Scientist: The target is an acyl carrier protein from the PVC group of bacteria. Its site is a mostly helical, hydrophobic patch with a largely acidic rim.

Target: MTEEKLESRLKKMVVRRLFMKIDPDSIDAGKSLVDDYGVDSVSLLELVVGLEEEFGIKVEDQEFDVNNFRTIEALAEFVRSKQQPS

Starting 63-residue minibinder: PSEEERAELYAREFPRFLPALGPYVARVVERRLPGGSPEAREREARRLRTLAIRFFEALMAEQ

Computed backbone of the complex, before any changes:
């Protein structure tokens, strides 16, 4: 999946799962979901759950780095890293 | 932020965080493992709670 399509899909997922009242395309992929869009820690867990269900990946405790979930760009990079076969 | 400021933030935010976490995790586990063994359900619940707590603590450390 191209980076542009993946980021667009992730923006839609974030808005849908968190019931945000904004146009997904208005999300700046480089801005902090926490600081700029008000996402809290339980909501970040909902995004992890969403990634697992929509992309077929599993986020393990030893893989935790909050920075992977801070921006749409980071989410996209994390998903790509988990889906690429070696 | 100072240790005192971090403690005040934690005291304010933790009572909102903890009550929301339990019901949320229970809903996810029930959706994913409706016929699962108690051990499998607890393993998944613990994984989810651990992730949420790490998010919470990381965010509090940044304030």
């Amino acid at each position: 999946m191209t980076e542009e399509k993946l980021e667009s899909r992730l923006k839609k997922m974030v808005v849908r799962r968190l019931f945000m009242k904004i146009d997904p395309d208005s999300i700046d992929a480089g801005k902090s979901l926490v600081d700029d869009y008000g996402v809290d820690s339980v909501s970040l867990l909902e995004l992890v759950v969403g990634l697992e269900e929509e992309f077929g990946i599993k986020v393990e405790d030893q893989e935790f780095d909050v920075n992977n979930f801070r921006t749409i760009e980071a989410l996209a990079e994390f998903v790509r890293s988990k889906q690429q076969p070696s | 932020p100072s240790e005192e400021e971090r403690a005040e933030l934690y005291a304010r935010e933790f009572p909102r965080f903890l009550p929301a976490l339990g019901p949320y995790v229970a809903r996810v586990v029930e959706r994913r493992l409706p016929g699962g063994s108690p051990e499998a359900r607890e393993r998944e619940a613990r994984r989810l709670r651990t992730l949420a707590i790490r998010f919470f603590e990381a965010l509090m450390a940044e304030q």

Colleague: Every structure and every effect on binding here comes from calculation, not measurement. Each variant is built on the incumbent, the best design so far, and compared with it.

Scientist: What about F56M with E62I? In binder helix 2, F56 touches target S41, and E62 pairs with target R70.

Colleague: Predicted binding is weaker. M56 only grazes the serine and I62 has no steady partner, so the lost salt bridge may contribute.

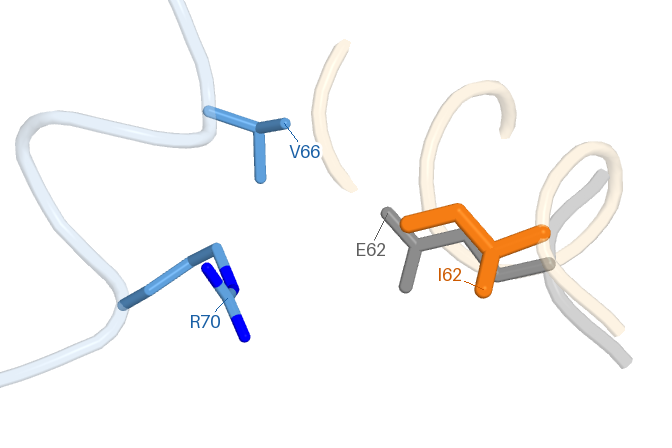
E62I near target V66 and R70, with the old side chain gray, the new orange and target residues blue. Throughout, dashed lines are the polar contacts of just the one model drawn; the discussion ignores those that don't recur across predictions.

Scientist: And R31E with R54F? R31, in helix 1, pairs with target E53; R54 pairs with target D61 and touches F64.

Colleague: Predicted affinity hardly moves. E31 faces a like charge, while F54 rests on target F64 and D65, perhaps offsetting the lost salt bridges.

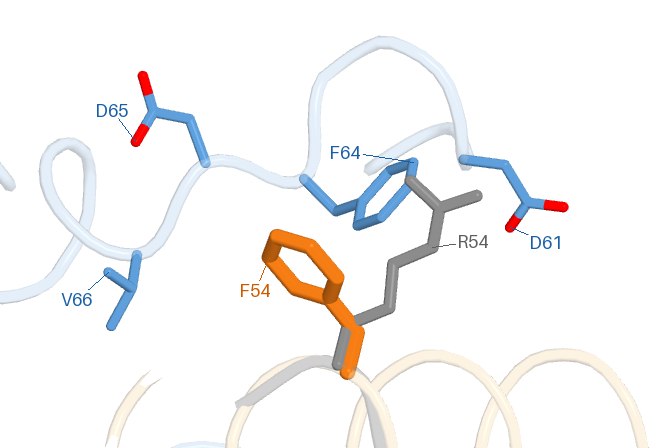
R54F beside target D61, F64 and D65.

Scientist: T50S with L59F? T50 touches target D61, and L59 meets target V34 and S41.

Colleague: The calculation disfavors it. S50 hydrogen-bonds to D61 and F59 keeps both neighbors, but binder L48 and F55 lose target L45, suggesting disturbed packing.

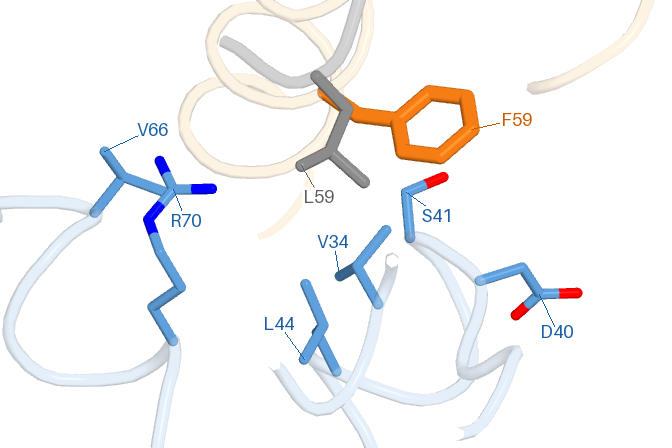
L59F near target V34 and S41.

Scientist: Y24W with L59A shortens that leucine and replaces a tyrosine that lies across target V42, L45 and V49, hydrogen-bonding to E46.

Colleague: That brings a large predicted loss. W24 keeps the hydrogen bond but loses V42, and A59 scarcely reaches the target. Reduced hydrophobic contact may be responsible.

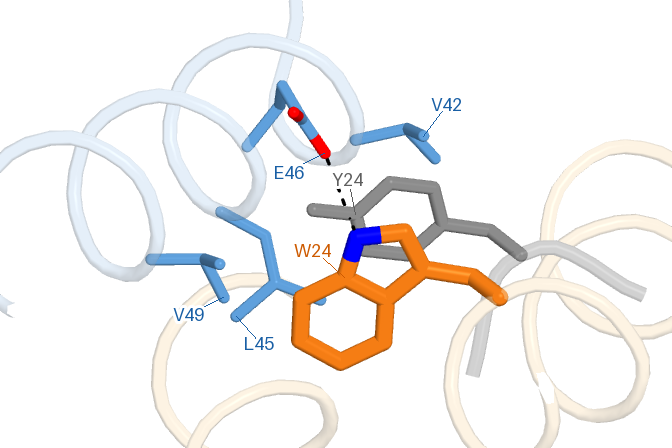
Y24W among target V42, L45, E46 and V49.

Scientist: R32E with R54K? Binder R32 bridges to target E52 and E53 and bonds to V49's backbone; R54 pairs with target D61.

Colleague: Predicted affinity decreases. K54 bonds to D61's backbone instead, while E32 puts negative charge beside E53, which probably repels it.

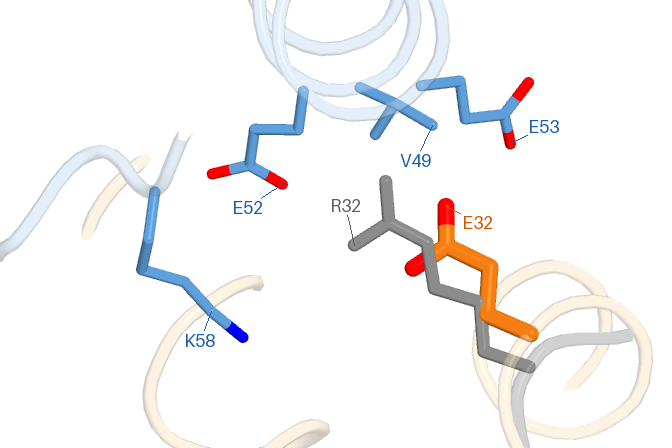
R32E near target V49, E52 and E53.

Scientist: How about V28I with F56H, where the old residues touch target V49 and S41, respectively?

Colleague: This variant is predicted to bind worse. I28 still meets V49 and H56 just brushes S41, small changes that offer no clear explanation.

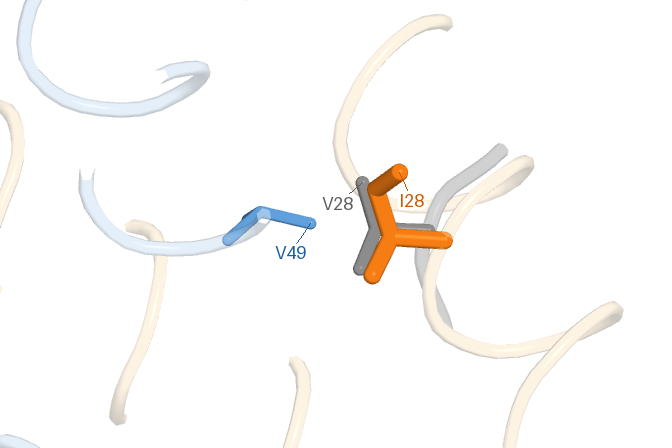
V28I beside target V49.

Scientist: A52G alone? This helix 2 alanine sits against target L45.

Colleague: Predicted binding is stronger, making this the incumbent. G52 only skims target S41 and L45, and binder L48 eases off L45. Glycine usually destabilizes helices, but removing the methyl may let this one settle better.

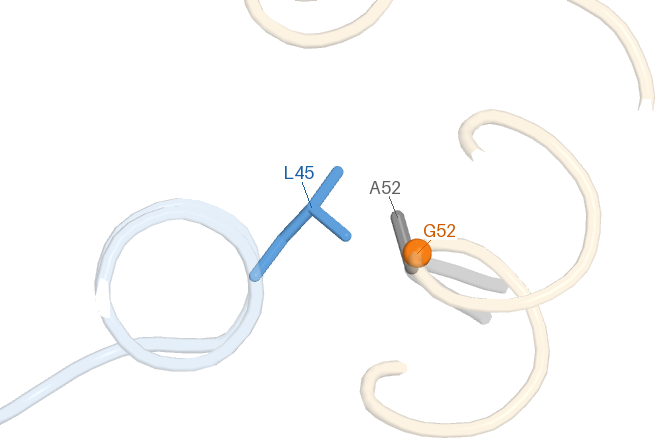
A52G beside target L45.

Scientist: R54V with F55V? R54 contacts target D61 and F64, while F55 nestles among target S41, L44, L45, V48, F64, V66 and F69.

Colleague: Predicted binding is about the same, so neither is kept. V54 retains F64, and V55 only L44 and F64. New packing by binder L51 and A58 may compensate.

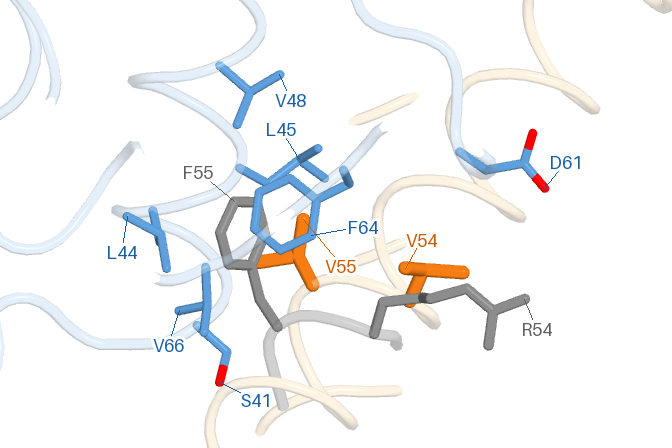
F55V and R54V near target L44, L45, D61 and F64.

Scientist: R32Y with F55Y, changing the arginine at target E52 and E53 and the ring in that hydrophobic pocket?

Colleague: It is strongly disfavored by the calculation, and no reliable binding arrangement emerges. Burying a hydroxyl could be costly, but there are no contacts to judge from.

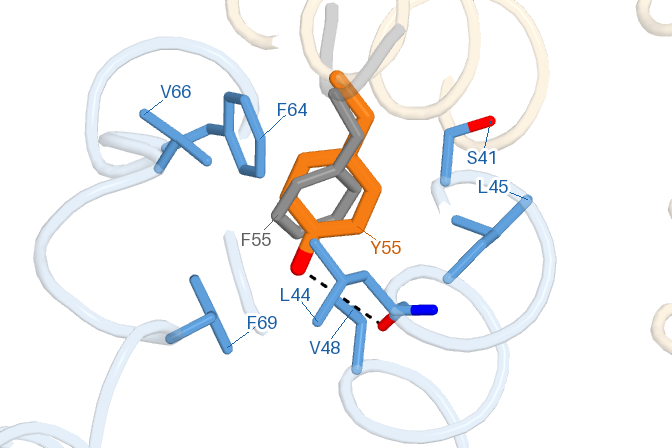
F55Y among target L44, L45, V48 and F64.

Scientist: F17L with L48D? F17, in helix 1, rests on target S41 and V42; L48 grazes target L45 and V49.

Colleague: Predicted affinity decreases sharply, and the binder's placement becomes uncertain. A carboxylate beside hydrophobic residues is one plausible cause.

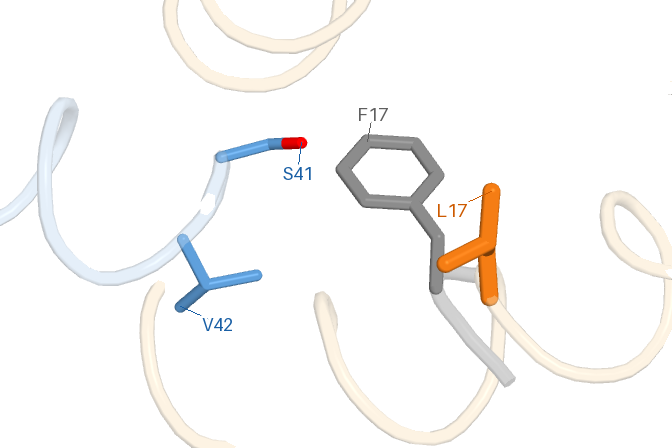
F17L near target S41 and V42, with the variant laid onto the earlier design's pose.

Scientist: F17M with R32W? The old residues meet target S41 and V42, and target V49, E52 and E53, respectively.

Colleague: The prediction is essentially unchanged, and the incumbent stays. M17 keeps V42, while W32 lies against V49 and hydrogen-bonds to E53, possibly making up for the salt bridges.

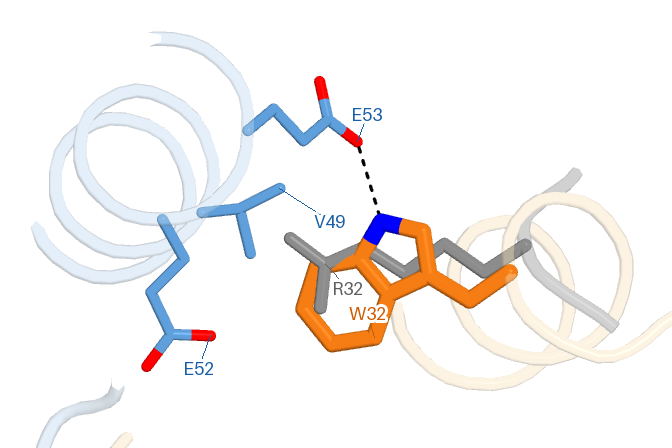
R32W beside target V49, E52 and E53.

Scientist: R16K with G22D? Neither helix 1 position steadily contacts the target.

Colleague: The calculation favors this variant, and both mutations carry forward. Neither new residue makes steady contact either, so the interface doesn't explain it.

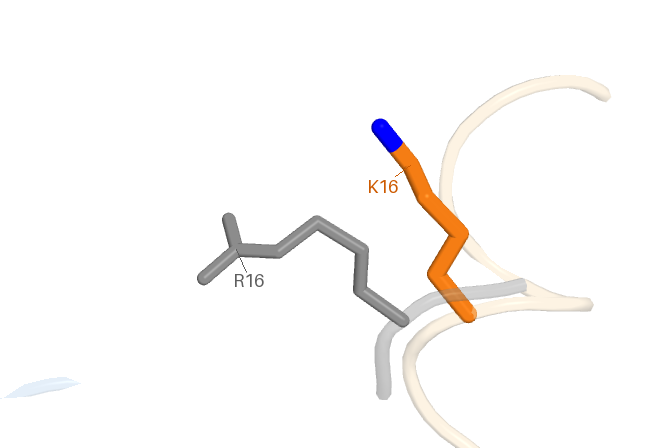
R16K, with no target residue close enough to draw.

Scientist: T50N with F56T? T50 leans on target D61, and F56 now only brushes target S41.

Colleague: Predicted binding is much weaker. Both new residues hydrogen-bond to those partners, but binder R54 loses its salt bridge and L59 loses target L44. The new bonds may not repay the cost of shedding water.

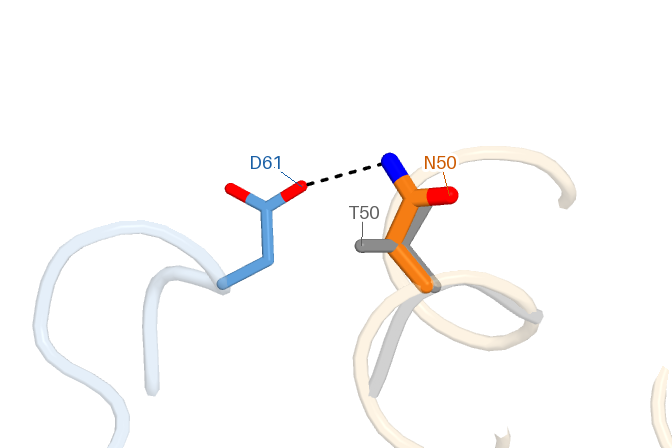
T50N beside target D61.

Scientist: P19A with A20V? In helix 1, P19 has no steady partner and A20 hardly reaches target V42.

Colleague: A predicted gain makes this the incumbent. V20 now presses against V42, while A19 still lacks a partner. Added hydrophobic contact could help, as could a steadier helix without proline.

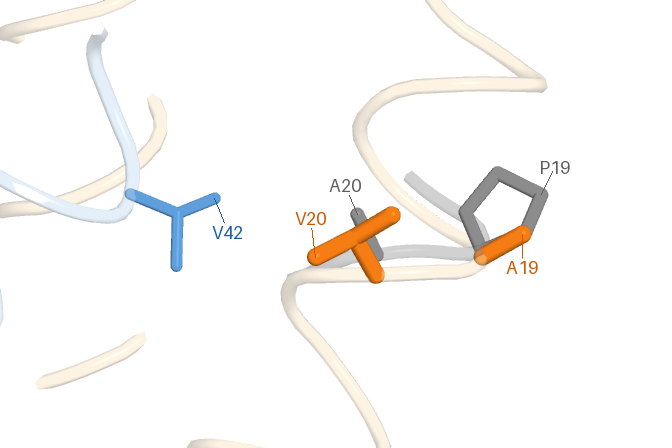
A20V and P19A, with target V42.

Scientist: E44K with F55M? In helix 2, E44 sits near the like-charged target E52, and F55 fills the pocket.

Colleague: It is predicted to bind far worse. K44 finds no steady partner, and M55 loses target L45, V48 and F69. Binder V28 and R32 also lose contacts, suggesting disruption beyond the pocket.

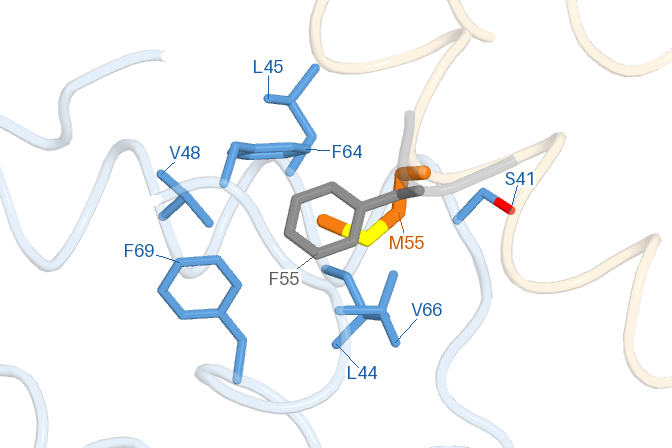
F55M among target L44, L45, V48 and F69.

Scientist: F55Q with A58V, changing the pocket residue and an alanine against target V66?

Colleague: The predicted loss is large. V58 keeps V66; Q55 bonds to target L45's backbone but loses V48 and F69. A polar amide probably suits this oily pocket poorly.

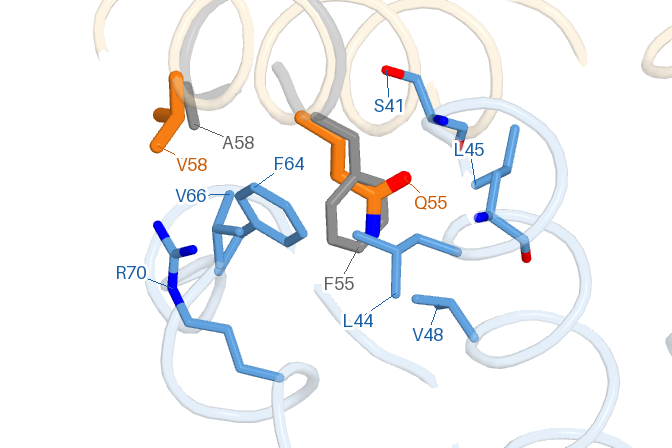
F55Q and A58V near target L45, F64 and V66.

Scientist: R32Q with F55M, replacing the partner of target E52 and E53 along with the pocket's phenylalanine?

Colleague: Predicted affinity decreases. Q32 hydrogen-bonds to E53, and M55 retains much of the pocket. Glutamine may fall short because it offers neither arginine's charge nor tryptophan's broad surface, though its effect isn't isolated.

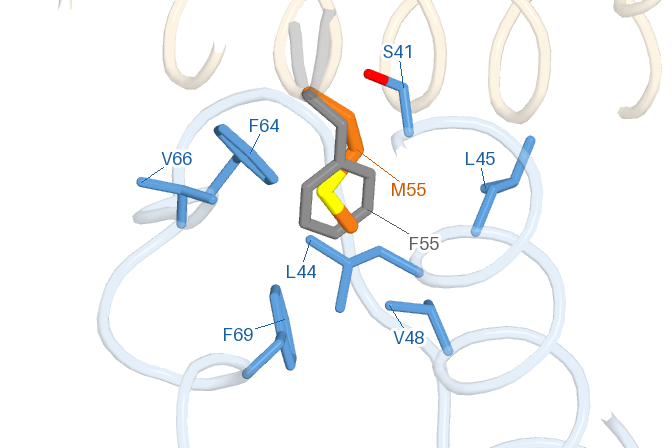
F55M among target L44, L45, F64 and F69.

Scientist: L59R alone? The leucine now lies against target V34 and L44.

Colleague: Predicted binding stays about level, so leucine remains. R59 only grazes target V34 and S41, but new contacts from binder L21 and R54 may compensate.

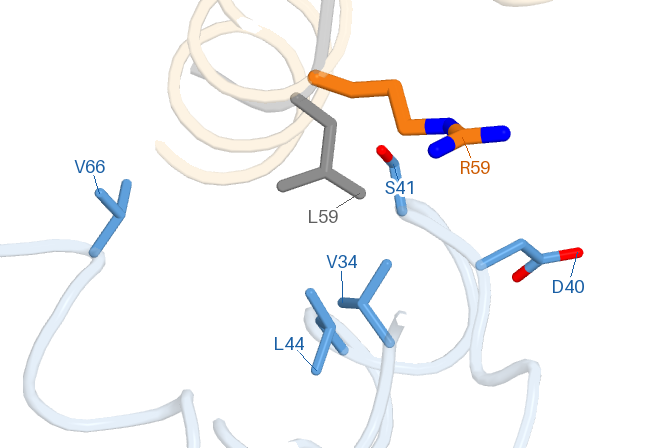
L59R near target V34, S41 and L44.

Scientist: Which design is best overall?

Colleague: The one carrying R16K, P19A, A20V, G22D and A52G. It is predicted to bind far better than the start, with a confidently modelled interface.

Final sequence: PSEEERAELYAREFPKFLAVLDPYVARVVERRLPGGSPEAREREARRLRTLGIRFFEALMAEQ

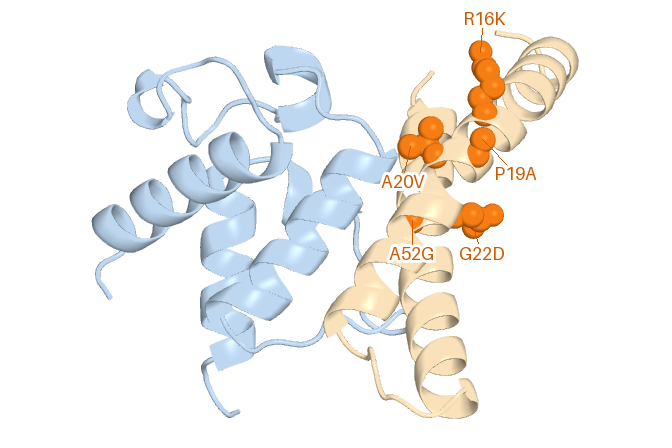
The final complex, with the target pale blue, the binder pale orange and side chains that differ from the start as orange spheres.

Scientist: So what does this target want from a binder?

Colleague: The predictions favor a hydrophobic center with charged edges. Binder F55 fills the pocket around target L44, L45 and F64, flanked by binder L51, A58 and L59. Helix 1 lays F17, V20, Y24 and V28 along target V42, L45 and V49. At the rim, binder arginines 31, 32, 47 and 54 meet target acids, and E62 meets target R70.

They also favor glycine at binder position 52, A19 with V20, and K16 with D22. Some contacts seem replaceable: arginine is tolerated at 59 and, in paired mutations, so are valine at 55, tryptophan at 32 and hydrophobic residues at 54.

They disfavor variants with glutamine, tyrosine or methionine at 55, acids at 32 or 48, tryptophan at 24, or replacements at 50 and 56. All of those come with a second mutation, so individual blame remains an inference.